# Shaping a minibinder against RimO

Let's begin with a tyrosine on a loop of our target, its ring tucked against two phenylalanines and a leucine of an 81-residue minibinder. The target is the radical SAM core domain of RimO, the ribosomal protein uS12 methylthiotransferase of Xanthobacter autotrophicus. Every structure and binding outcome here is computed, with no experiment behind it.

Here is the target: LTPRHYAYLKISEGCSNRCTFCIIPKLRGDLVSRPAGDVLREAERLVKAGVKELLVISQDTSAYGVDLRYATSPWGDKEVAARFLDLAGALGDLGAWVRLHYVYPYPHVDAVMELMAAGKVLPYLDIPFQHASPTVLKRMKRPASQEKTLARIQAWRAAVPDLTLRSTFIVGFPGETEAEFEELLGFLEEAEIDRAGCFKFEPVRGADANALENPVPDAVKAERYDRFMRTQQKVSAR

And here is the starting binder, our first lead: GGFSEMWGLSADEAADDFKDFLMFVFGTDDDEDLERFMDRFKDKFREFKKKNPDRKGDARLVVDFLDDMMYEFYKFLKRKR

Predicted structure:
């Protein structure tokens, strides 16, 4: 049973066969995107039925539509491309709030800021950064510079001053040193993520992370989890 | 601004960022085929900037270009399978 006030709106199934190293559970099967018109017709029915908020979900929003060659499909008297930004914008015109879930960082996020500023999508981003230490992120196969990420967040907030940022992190990833963990804490303080949680790394059968050297002891994971949560509490109280 | 960060990159810098993205999204190896694709990407990126000299800061235009290049890579992968 879904509450009448909000509904999940799934825009694709599967993955594009990429996440060989991912702590977050992977979808099974190849990417299958829904034509944008089909998504919009479902969303319209939900809004007419009284839904006030649409929660857009996909495990692979970065690749939405690639398997359809970004083909257009009918929507009213127009055509709408199976491109994430075209779909999100059109959803924003239906008369319900649109909230984006699990948005992975890349240029699509930068362009979503324009939709937020126009009031088509809620000023809310859930981006699982996973970590902030460049060396840990490289071991996760998610390379990123802390400086570039902070600069990107600052640009997002300049464009959308009331942006709410949520993120999810992993502590105790194999090989994580105290210095690398301190880099994560510094990132929390500087980025001022509005809502950040973390999970302790747990080995998963078959995951590439299980082959990585230097597992972090469970006691250290627990201690880092507590330190993470205390740091986030201080940031949130600001 | 942050919306046009990719626009301000050289073709080499943009290719490095896009390569990391493609490897993440599609789970591919950093091999000769990927490098040849990235050489083509650099040429297309230079052409894109030349065709759109007055569109600095247009994040949507950059994203549409990157989507099109991602489709070209998706086709490339499908042919290899």
């Amino acid at each position: 049973l879904t509450p009448r006030h909000y509904a999940y709106l799934k825009i694709s199934e599967g993955c594009s066969n990429r996440c060989t190293f991912c702590i977050i559970p992977k979808l099974r099967g190849d990417l299958v995107s829904r034509p944008a018109g089909d998504v919009l017709r479902e969303a319209e029915r939900l809004v007419k039925a009284g839904v006030k908020e649409l929660l857009v979900i996909s495990q692979d929003t970065s690749a939405y539509g690639v398997d359809l060659r970004y083909a257009t499909s009918p929507w009213g008297d127009k055509e709408v491309a199976a491109r994430f930004l075209d779909l999100a914008g059109a959803l924003g015109d239906l008369g319900a709030w649109v909230r984006l879930h699990y948005v992975y960082p890349y240029p699509h996020v930068d362009a979503v800021m324009e939709l937020m500023a126009a009031g088509k999508v809620l000023p809310y981003l859930d981006i699982p950064f996973q970590h902030a230490s460049p060396t840990v992120l490289k071991r996760m196969k998610r390379p990123a510079s802390q400086e570039k990420t902070l600069a990107r967040i600052q640009a997002w907030r300049a464009a959308v001053p009331d942006l709410t940022l949520r993120s999810t992190f992993i502590v105790g990833f194999p090989g994580e040193t105290e210095a690398e963990f301190e880099e994560l804490l510094g990132f929390l303080e500087e980025a001022e993520i509005d809502r950040a949680g973390c999970f302790k790394f747990e080995p998963v059968r078959g995951a590439d992370a299980n082959a990585l050297e230097n597992p972090v002891p469970d006691a250290v994971k627990a201690e880092r989890y507590d330190r993470f949560m205390r740091t986030q509490q201080k940031v949130s109280a600001r | 601004g942050g919306f046009s960060e990719m626009w301000g990159l050289s073709a080499d810098e943009a290719a490095d960022d896009f390569k990391d993205f493609l490897m993440f999204v599609f789970g591919t190896d950093d091999d000769e085929d990927l490098e040849r694709f990235m050489d083509r990407f650099k040429d297309k990126f230079r052409e894109f900037k030349k065709k759109n000299p007055d569109r600095k800061g247009d994040a949507r235009l950059v994203v549409d270009f990157l989507d099109d290049m991602m489709y070209e890579f998706y086709k490339f992968l499908k042919r290899k399978r």

That tyrosine is the target's Tyr106, and the binder meets the surrounding surface with its opening loop, helix 1 and helix 3. Replacements are always in the binder, and the partners they touch are always in the target.

1. We start in helix 3 with Leu66Tyr/Met70Ser. Leu66 rests on Tyr106 and Pro107, while Met70 grazes a patch around Val66. With this pair, the modelled complex seems about as tightly bound, so the current lead stays. The pose shifts, and the new tyrosine keeps Pro107 but loses Tyr106. New hydrogen bonds from the binder's Glu5 may compensate.

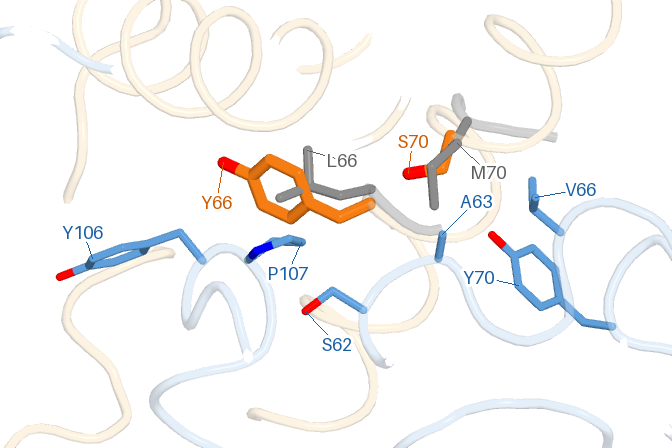
Leu66Tyr/Met70Ser, with old side chains in gray, new ones in orange, and target residues including Val66, Tyr106 and Pro107 in blue. Only one of the repeated predictions is pictured each time, with dashes for its possible hydrogen bonds; the text goes by what most predictions agree on, which may be fewer bonds.

2. Next we evaluate Ala59Arg, at a helix 3 alanine lying against Ala111. The result is predicted to bind about as tightly as the current lead, and is set aside. Arginine keeps that contact and adds a salt bridge to Glu114, perhaps gaining only enough to pay for restraining a long, well-hydrated side chain.

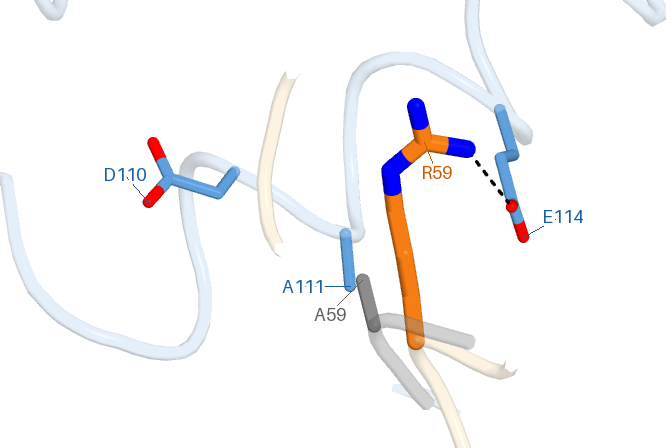
Ala59Arg beside the target's Asp110, Ala111 and Glu114.

3. Now take Gly2His/Val63Asp. Gly2, in the opening loop, brushes Asp110 and Ala155; Val63, in helix 3, sits against Leu85, Pro107 and His108. Against the current lead, the prediction comes out worse. The pose shifts, and the histidine finds no steady partner. The aspartate hydrogen-bonds to His108 but gives up Leu85 and Pro107, suggesting that a carboxylate suits this greasy patch poorly, though neither replacement is tested alone.

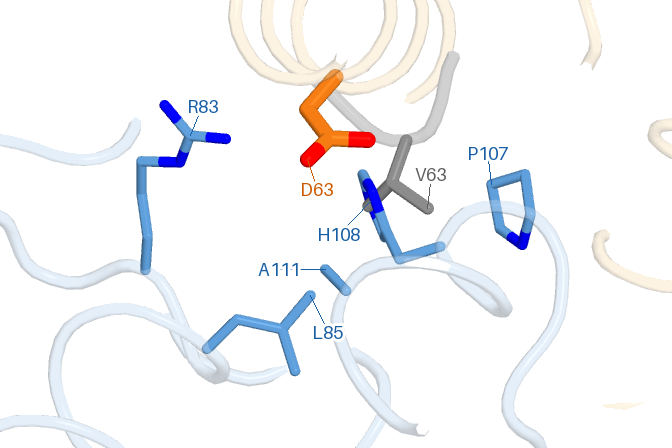
Val63Asp among the target's Leu85, Pro107 and His108.

4. Val63Leu/Tyr71Trp enlarges that same valine and a helix 3 tyrosine that lies on Val66 and Arg69. The pair is expected to be neutral for binding, and we leave it behind. Leucine loses Pro107 and tryptophan loses Val66, while the binder's opening loop gains backbone hydrogen bonds to Asp110. Extra bulk apparently brings no closer fit.

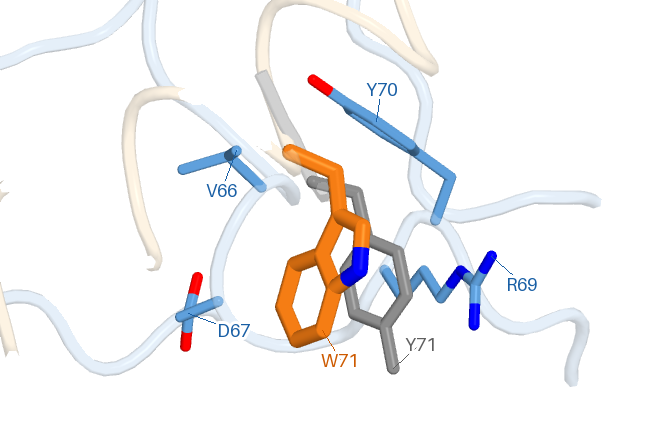
Tyr71Trp with the target's Val66, Asp67, Arg69 and Tyr70.

5. Consider Val25Ile/Val63Lys. Val25, in helix 1, makes a backbone hydrogen bond to Ser16, and Val63 covers the Leu85 patch. With both replaced, the modelled complex seems just as tightly bound, so the lead is unchanged. In a shifted pose, isoleucine meets the target's Asp60, Ser62 and Ala63. Lysine pairs with Asp86 but approaches the positive Arg83, and the binder's Arg60 loses its own bridge to Asp86. These effects plausibly cancel.

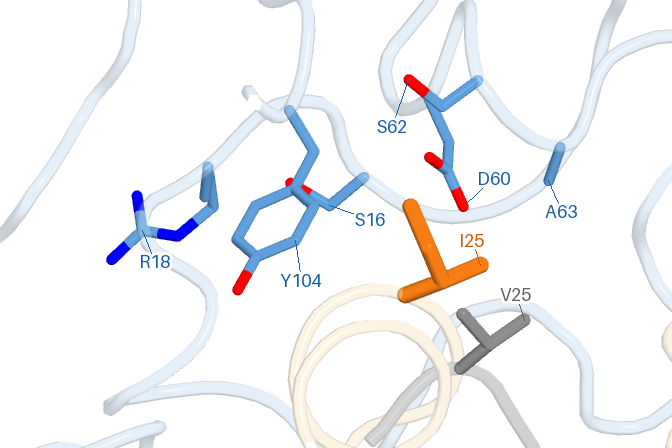
Val25Ile near the target's Ser16, Asp60, Ser62 and Ala63.

6. This round evaluates Phe3Tyr/Phe26Asp. Phe3, in the opening loop, leans on Asp110; Phe26, in helix 1, skims Ser16 and Arg18. Predicted binding matches the current lead, which stays. The tyrosine reaches Tyr106 and Pro107 and hydrogen-bonds to Arg152, while the aspartate pairs with Arg28. But the pose shifts and the binder's Arg60 leaves Leu85 and Asp86, possibly offsetting those gains.

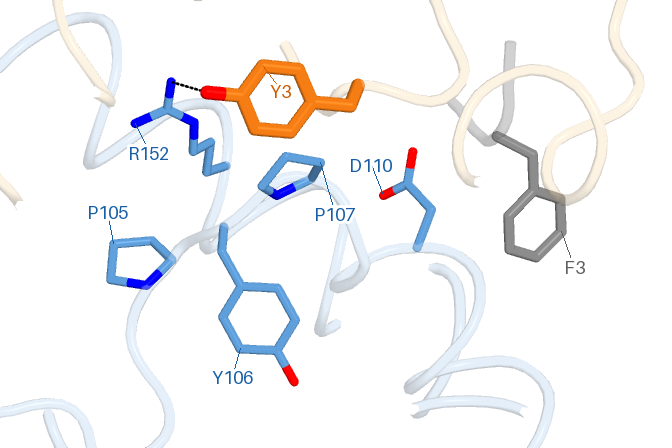
Phe3Tyr, with the old binder laid onto the new pose, beside the target's Tyr106, Pro107, Asp110 and Arg152.

7. Asp68Tyr replaces a helix 3 aspartate that forms a salt bridge with Arg83. Compared with the current lead, computed binding is worse. The new ring only grazes the target's Tyr70, so the lost charge pair is the likely cause, although the binder's Phe21 also slips off Tyr106.

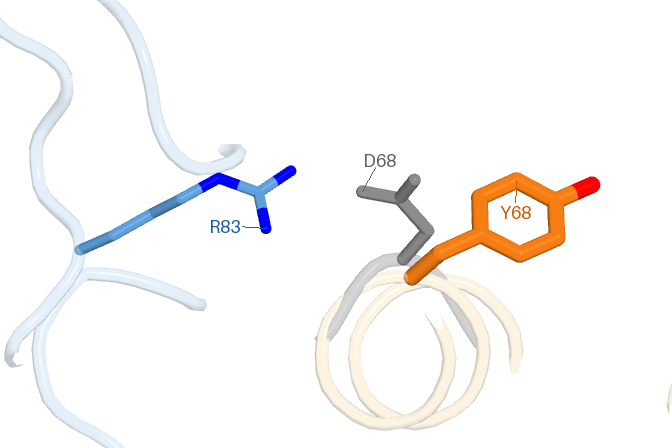
Asp68Tyr and the target's Arg83.

8. Tyr71Thr takes us back to the ring lying on Val66 and Arg69. Relative to the current lead, it is predicted to be detrimental to binding. No reliable pose emerges, so we can only infer that a short threonine cannot cover what the ring covers.

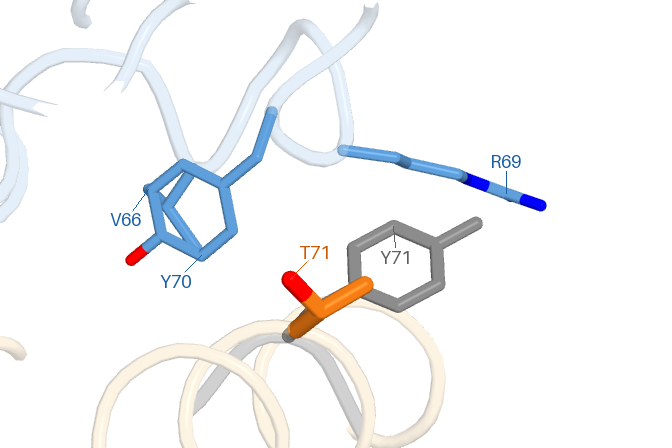
Tyr71Thr with the target's Val66, Arg69 and Tyr70.

9. Val25Phe/Val63Glu revisits the valines at Ser16 and the Leu85 patch. With these replacements, the modelled complex seems far more loosely bound. The pose is too uncertain to read contacts from. An acid at binder position 63 echoes round 3, but crowding by the phenylalanine could also be responsible.

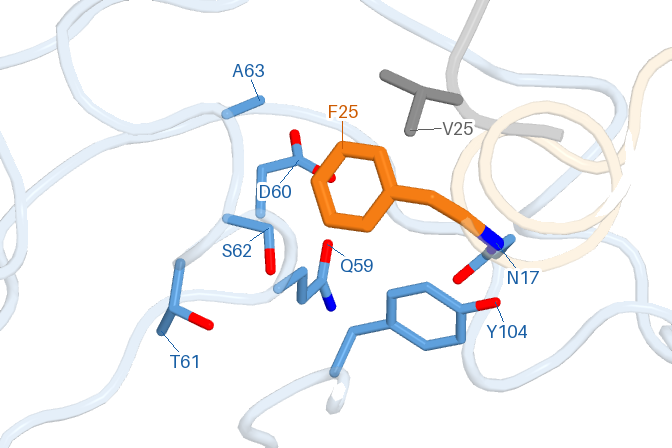
Val25Phe near the target's Asn17, Asp60, Ser62 and Tyr104.

10. Now we evaluate Tyr71Ile/Tyr74Thr. These helix 3 rings share Val66, with Tyr71 also touching Arg69 and Tyr74 touching Asp67. The result is predicted to be a looser binder than the current lead. Again there is no dependable pose, but together with round 8, this suggests that small branched side chains substitute poorly for rings here.

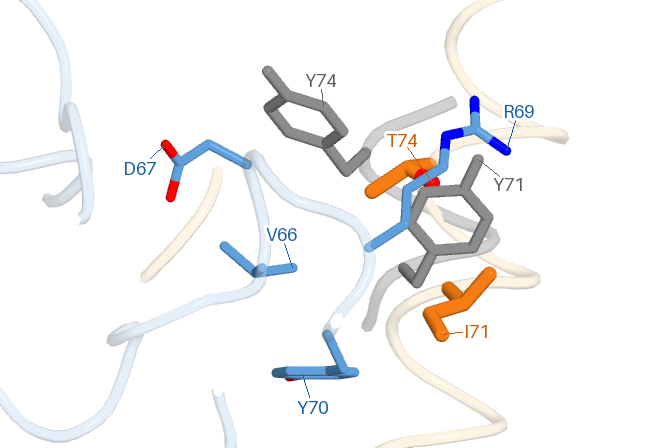
Tyr71Ile/Tyr74Thr beside the target's Val66, Asp67 and Arg69.

11. Met6Phe changes an opening-loop methionine that has no steady partner. Set against the current lead, the prediction is better, and this becomes our new lead. The phenylalanine only brushes Tyr106. A rigid ring might help settle the loop there, but so light a contact does not really explain the gain.

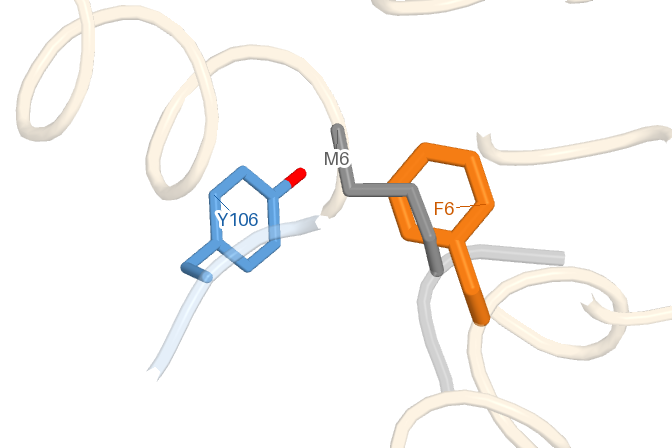
Met6Phe and the target's Tyr106.

12. Ala59Arg returns on this new background, where the alanine touches Asp110 and Ala111. It is expected to be neutral for binding, and is not kept. The Glu114 salt bridge forms again, while the binder's Val63 loses His108. Twice, then, a plausible charge pair brings no predicted advantage.

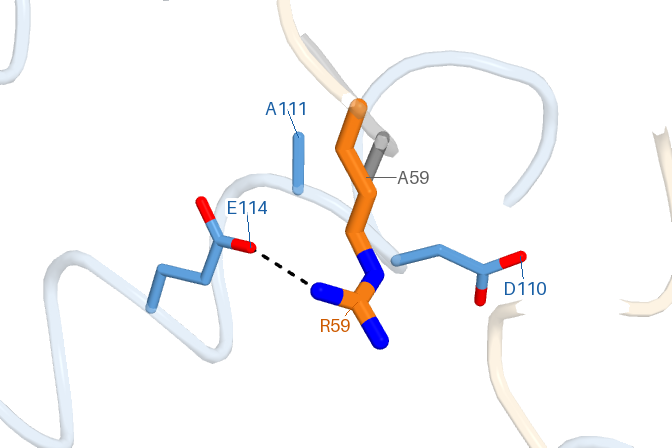
Ala59Arg with the target's Asp110, Ala111 and Glu114.

13. Next comes Glu5Leu/Phe21Met. Glu5, in the opening loop, has no stable contact; Phe21, in helix 1, presses on Ser62, Tyr106 and Pro107. With this pair, the modelled complex seems more tightly bound, and both are carried forward. Leucine settles against Ala151 and Arg152, and methionine against Tyr104. Trading an idle charge for nonpolar packing may help, as may methionine's flexibility; we cannot divide the credit.

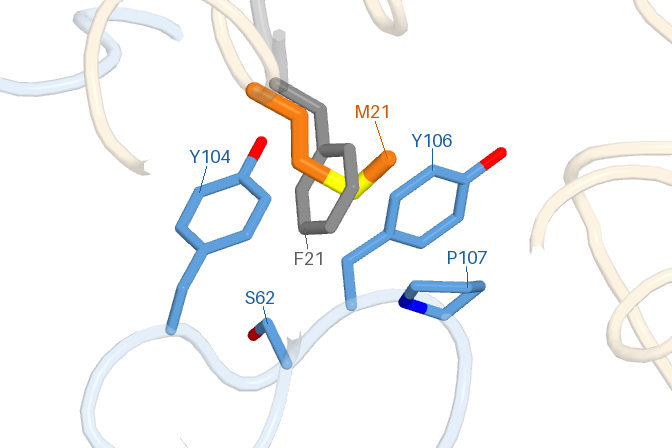
Phe21Met among the target's Ser62, Tyr104, Tyr106 and Pro107.

14. Under evaluation here is Val25Ile/Val63Ala. Val25 now makes backbone hydrogen bonds to Ser16 and Asn17, and Val63 touches Leu85 and His108. The result is predicted to bind more tightly than the current lead, and replaces it. Isoleucine keeps the Ser16 bond and reaches Ser62, while alanine makes only glancing contact with its patch. Since Val25Ile also appears in the neutral round 5, the accompanying residue may matter, though the background has changed too.

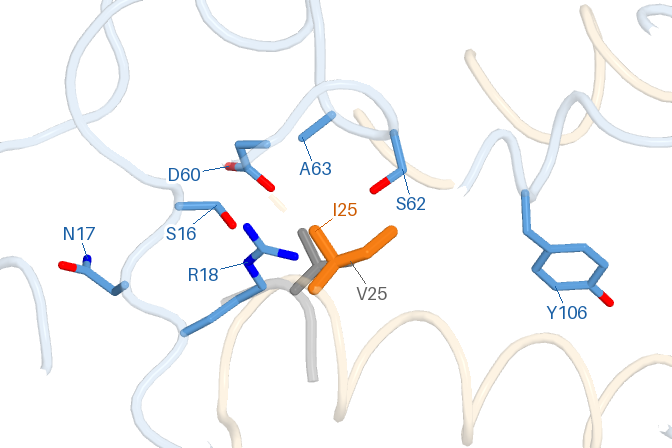
Val25Ile beside the target's Ser16, Asn17 and Ser62.

15. Asp17Glu/Asp68Glu lengthens two acids: Asp17, in helix 1, pairs with Lys148 and Arg152, and Asp68 with Arg83. Against the current lead, computed binding is equivalent, so the aspartates stay. These bridges survive and Glu68 adds one to Arg69, but the binder's Asp64 loses Arg83 and helix 1 loses some packing. Charge seems to matter more than length.

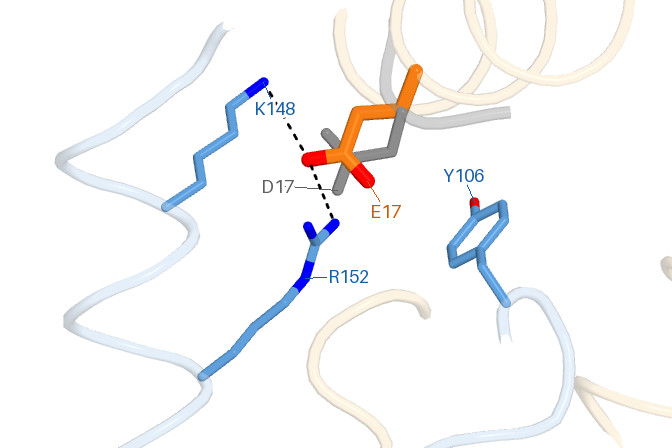
Asp17Glu with the target's Tyr106, Lys148 and Arg152.

16. Now consider Asp20Trp/Ala63Leu. Asp20, in helix 1, rests on Pro143, and the binder's Ala63 skims Leu85, Pro107 and His108. The pair is predicted to be strongly detrimental relative to the current lead. Tryptophan spreads across Lys138, Lys141, Arg142 and Pro143, and leucine meets Leu85 and His108. Yet the binder's Met21 loses Tyr106, its Phe24 loses Pro143, and its Leu5 loses a hydrogen bond to Asp110. Added bulk probably disturbs the fit. Leucine is tolerated in round 4, which casts suspicion on tryptophan without isolating it.

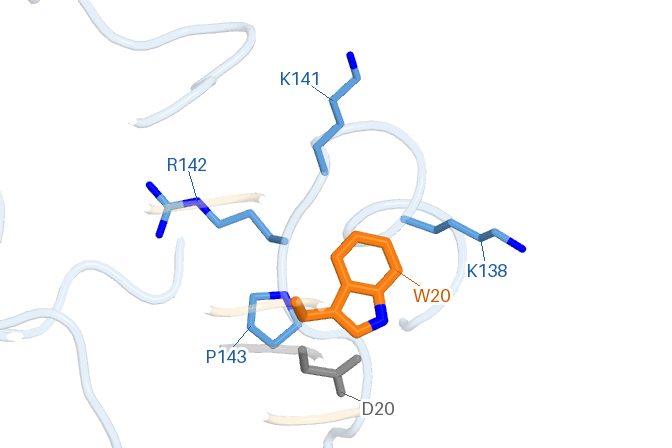
Asp20Trp beside the target's Lys138, Lys141, Arg142 and Pro143.

The best design overall is therefore the one from round 14, carrying Glu5Leu/Met6Phe/Phe21Met/Val25Ile/Val63Ala. It is predicted to bind far better than the start, with a confidently modelled interface.

Here is its sequence: GGFSLFWGLSADEAADDFKDMLMFIFGTDDDEDLERFMDRFKDKFREFKKKNPDRKGDARLVADFLDDMMYEFYKFLKRKR

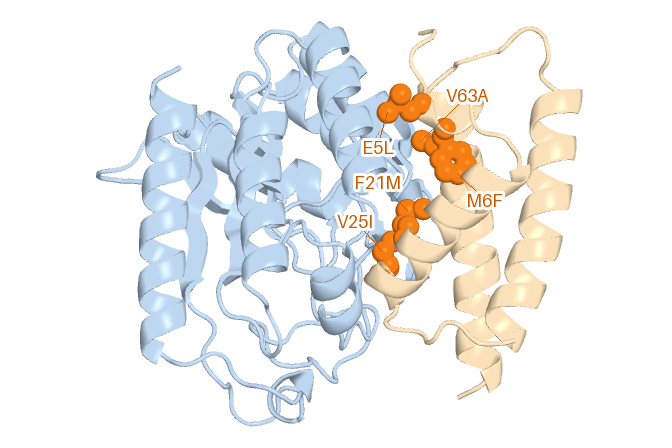
The whole final complex, with the target in pale blue, the binder in pale orange, and side chains that differ from the start as orange spheres.

So what does this target want? Around its Tyr106 and Pro107, the predictions favor nonpolar cover, supplied by the binder's Phe6, Met21 and Leu66, with Phe3 and Leu5 extending to the target's Asp110 and the helix bearing Arg152. In helix 1, they favor a design with Phe24 against the target's Tyr104, Arg142 and Pro143, and Ile25 against its Ser16 and Ser62. Of the five retained replacements, only Met6Phe is tested alone.

The predictions also favor rings at binder positions 71 and 74, over the target's Val66, and acids facing its positive residues: position 17 toward Lys148 and Arg152, and positions 64, 67 and 68 around Arg83. At binder position 63, alanine belongs to the best combination, while both pairs containing an acid there fare worse.

They argue against shrinking the ring at binder position 71, giving up the acid at 68, or adding bulk at 20 and 63 together. And whenever a replacement gains a contact, ask what the rest of the interface gives up for it.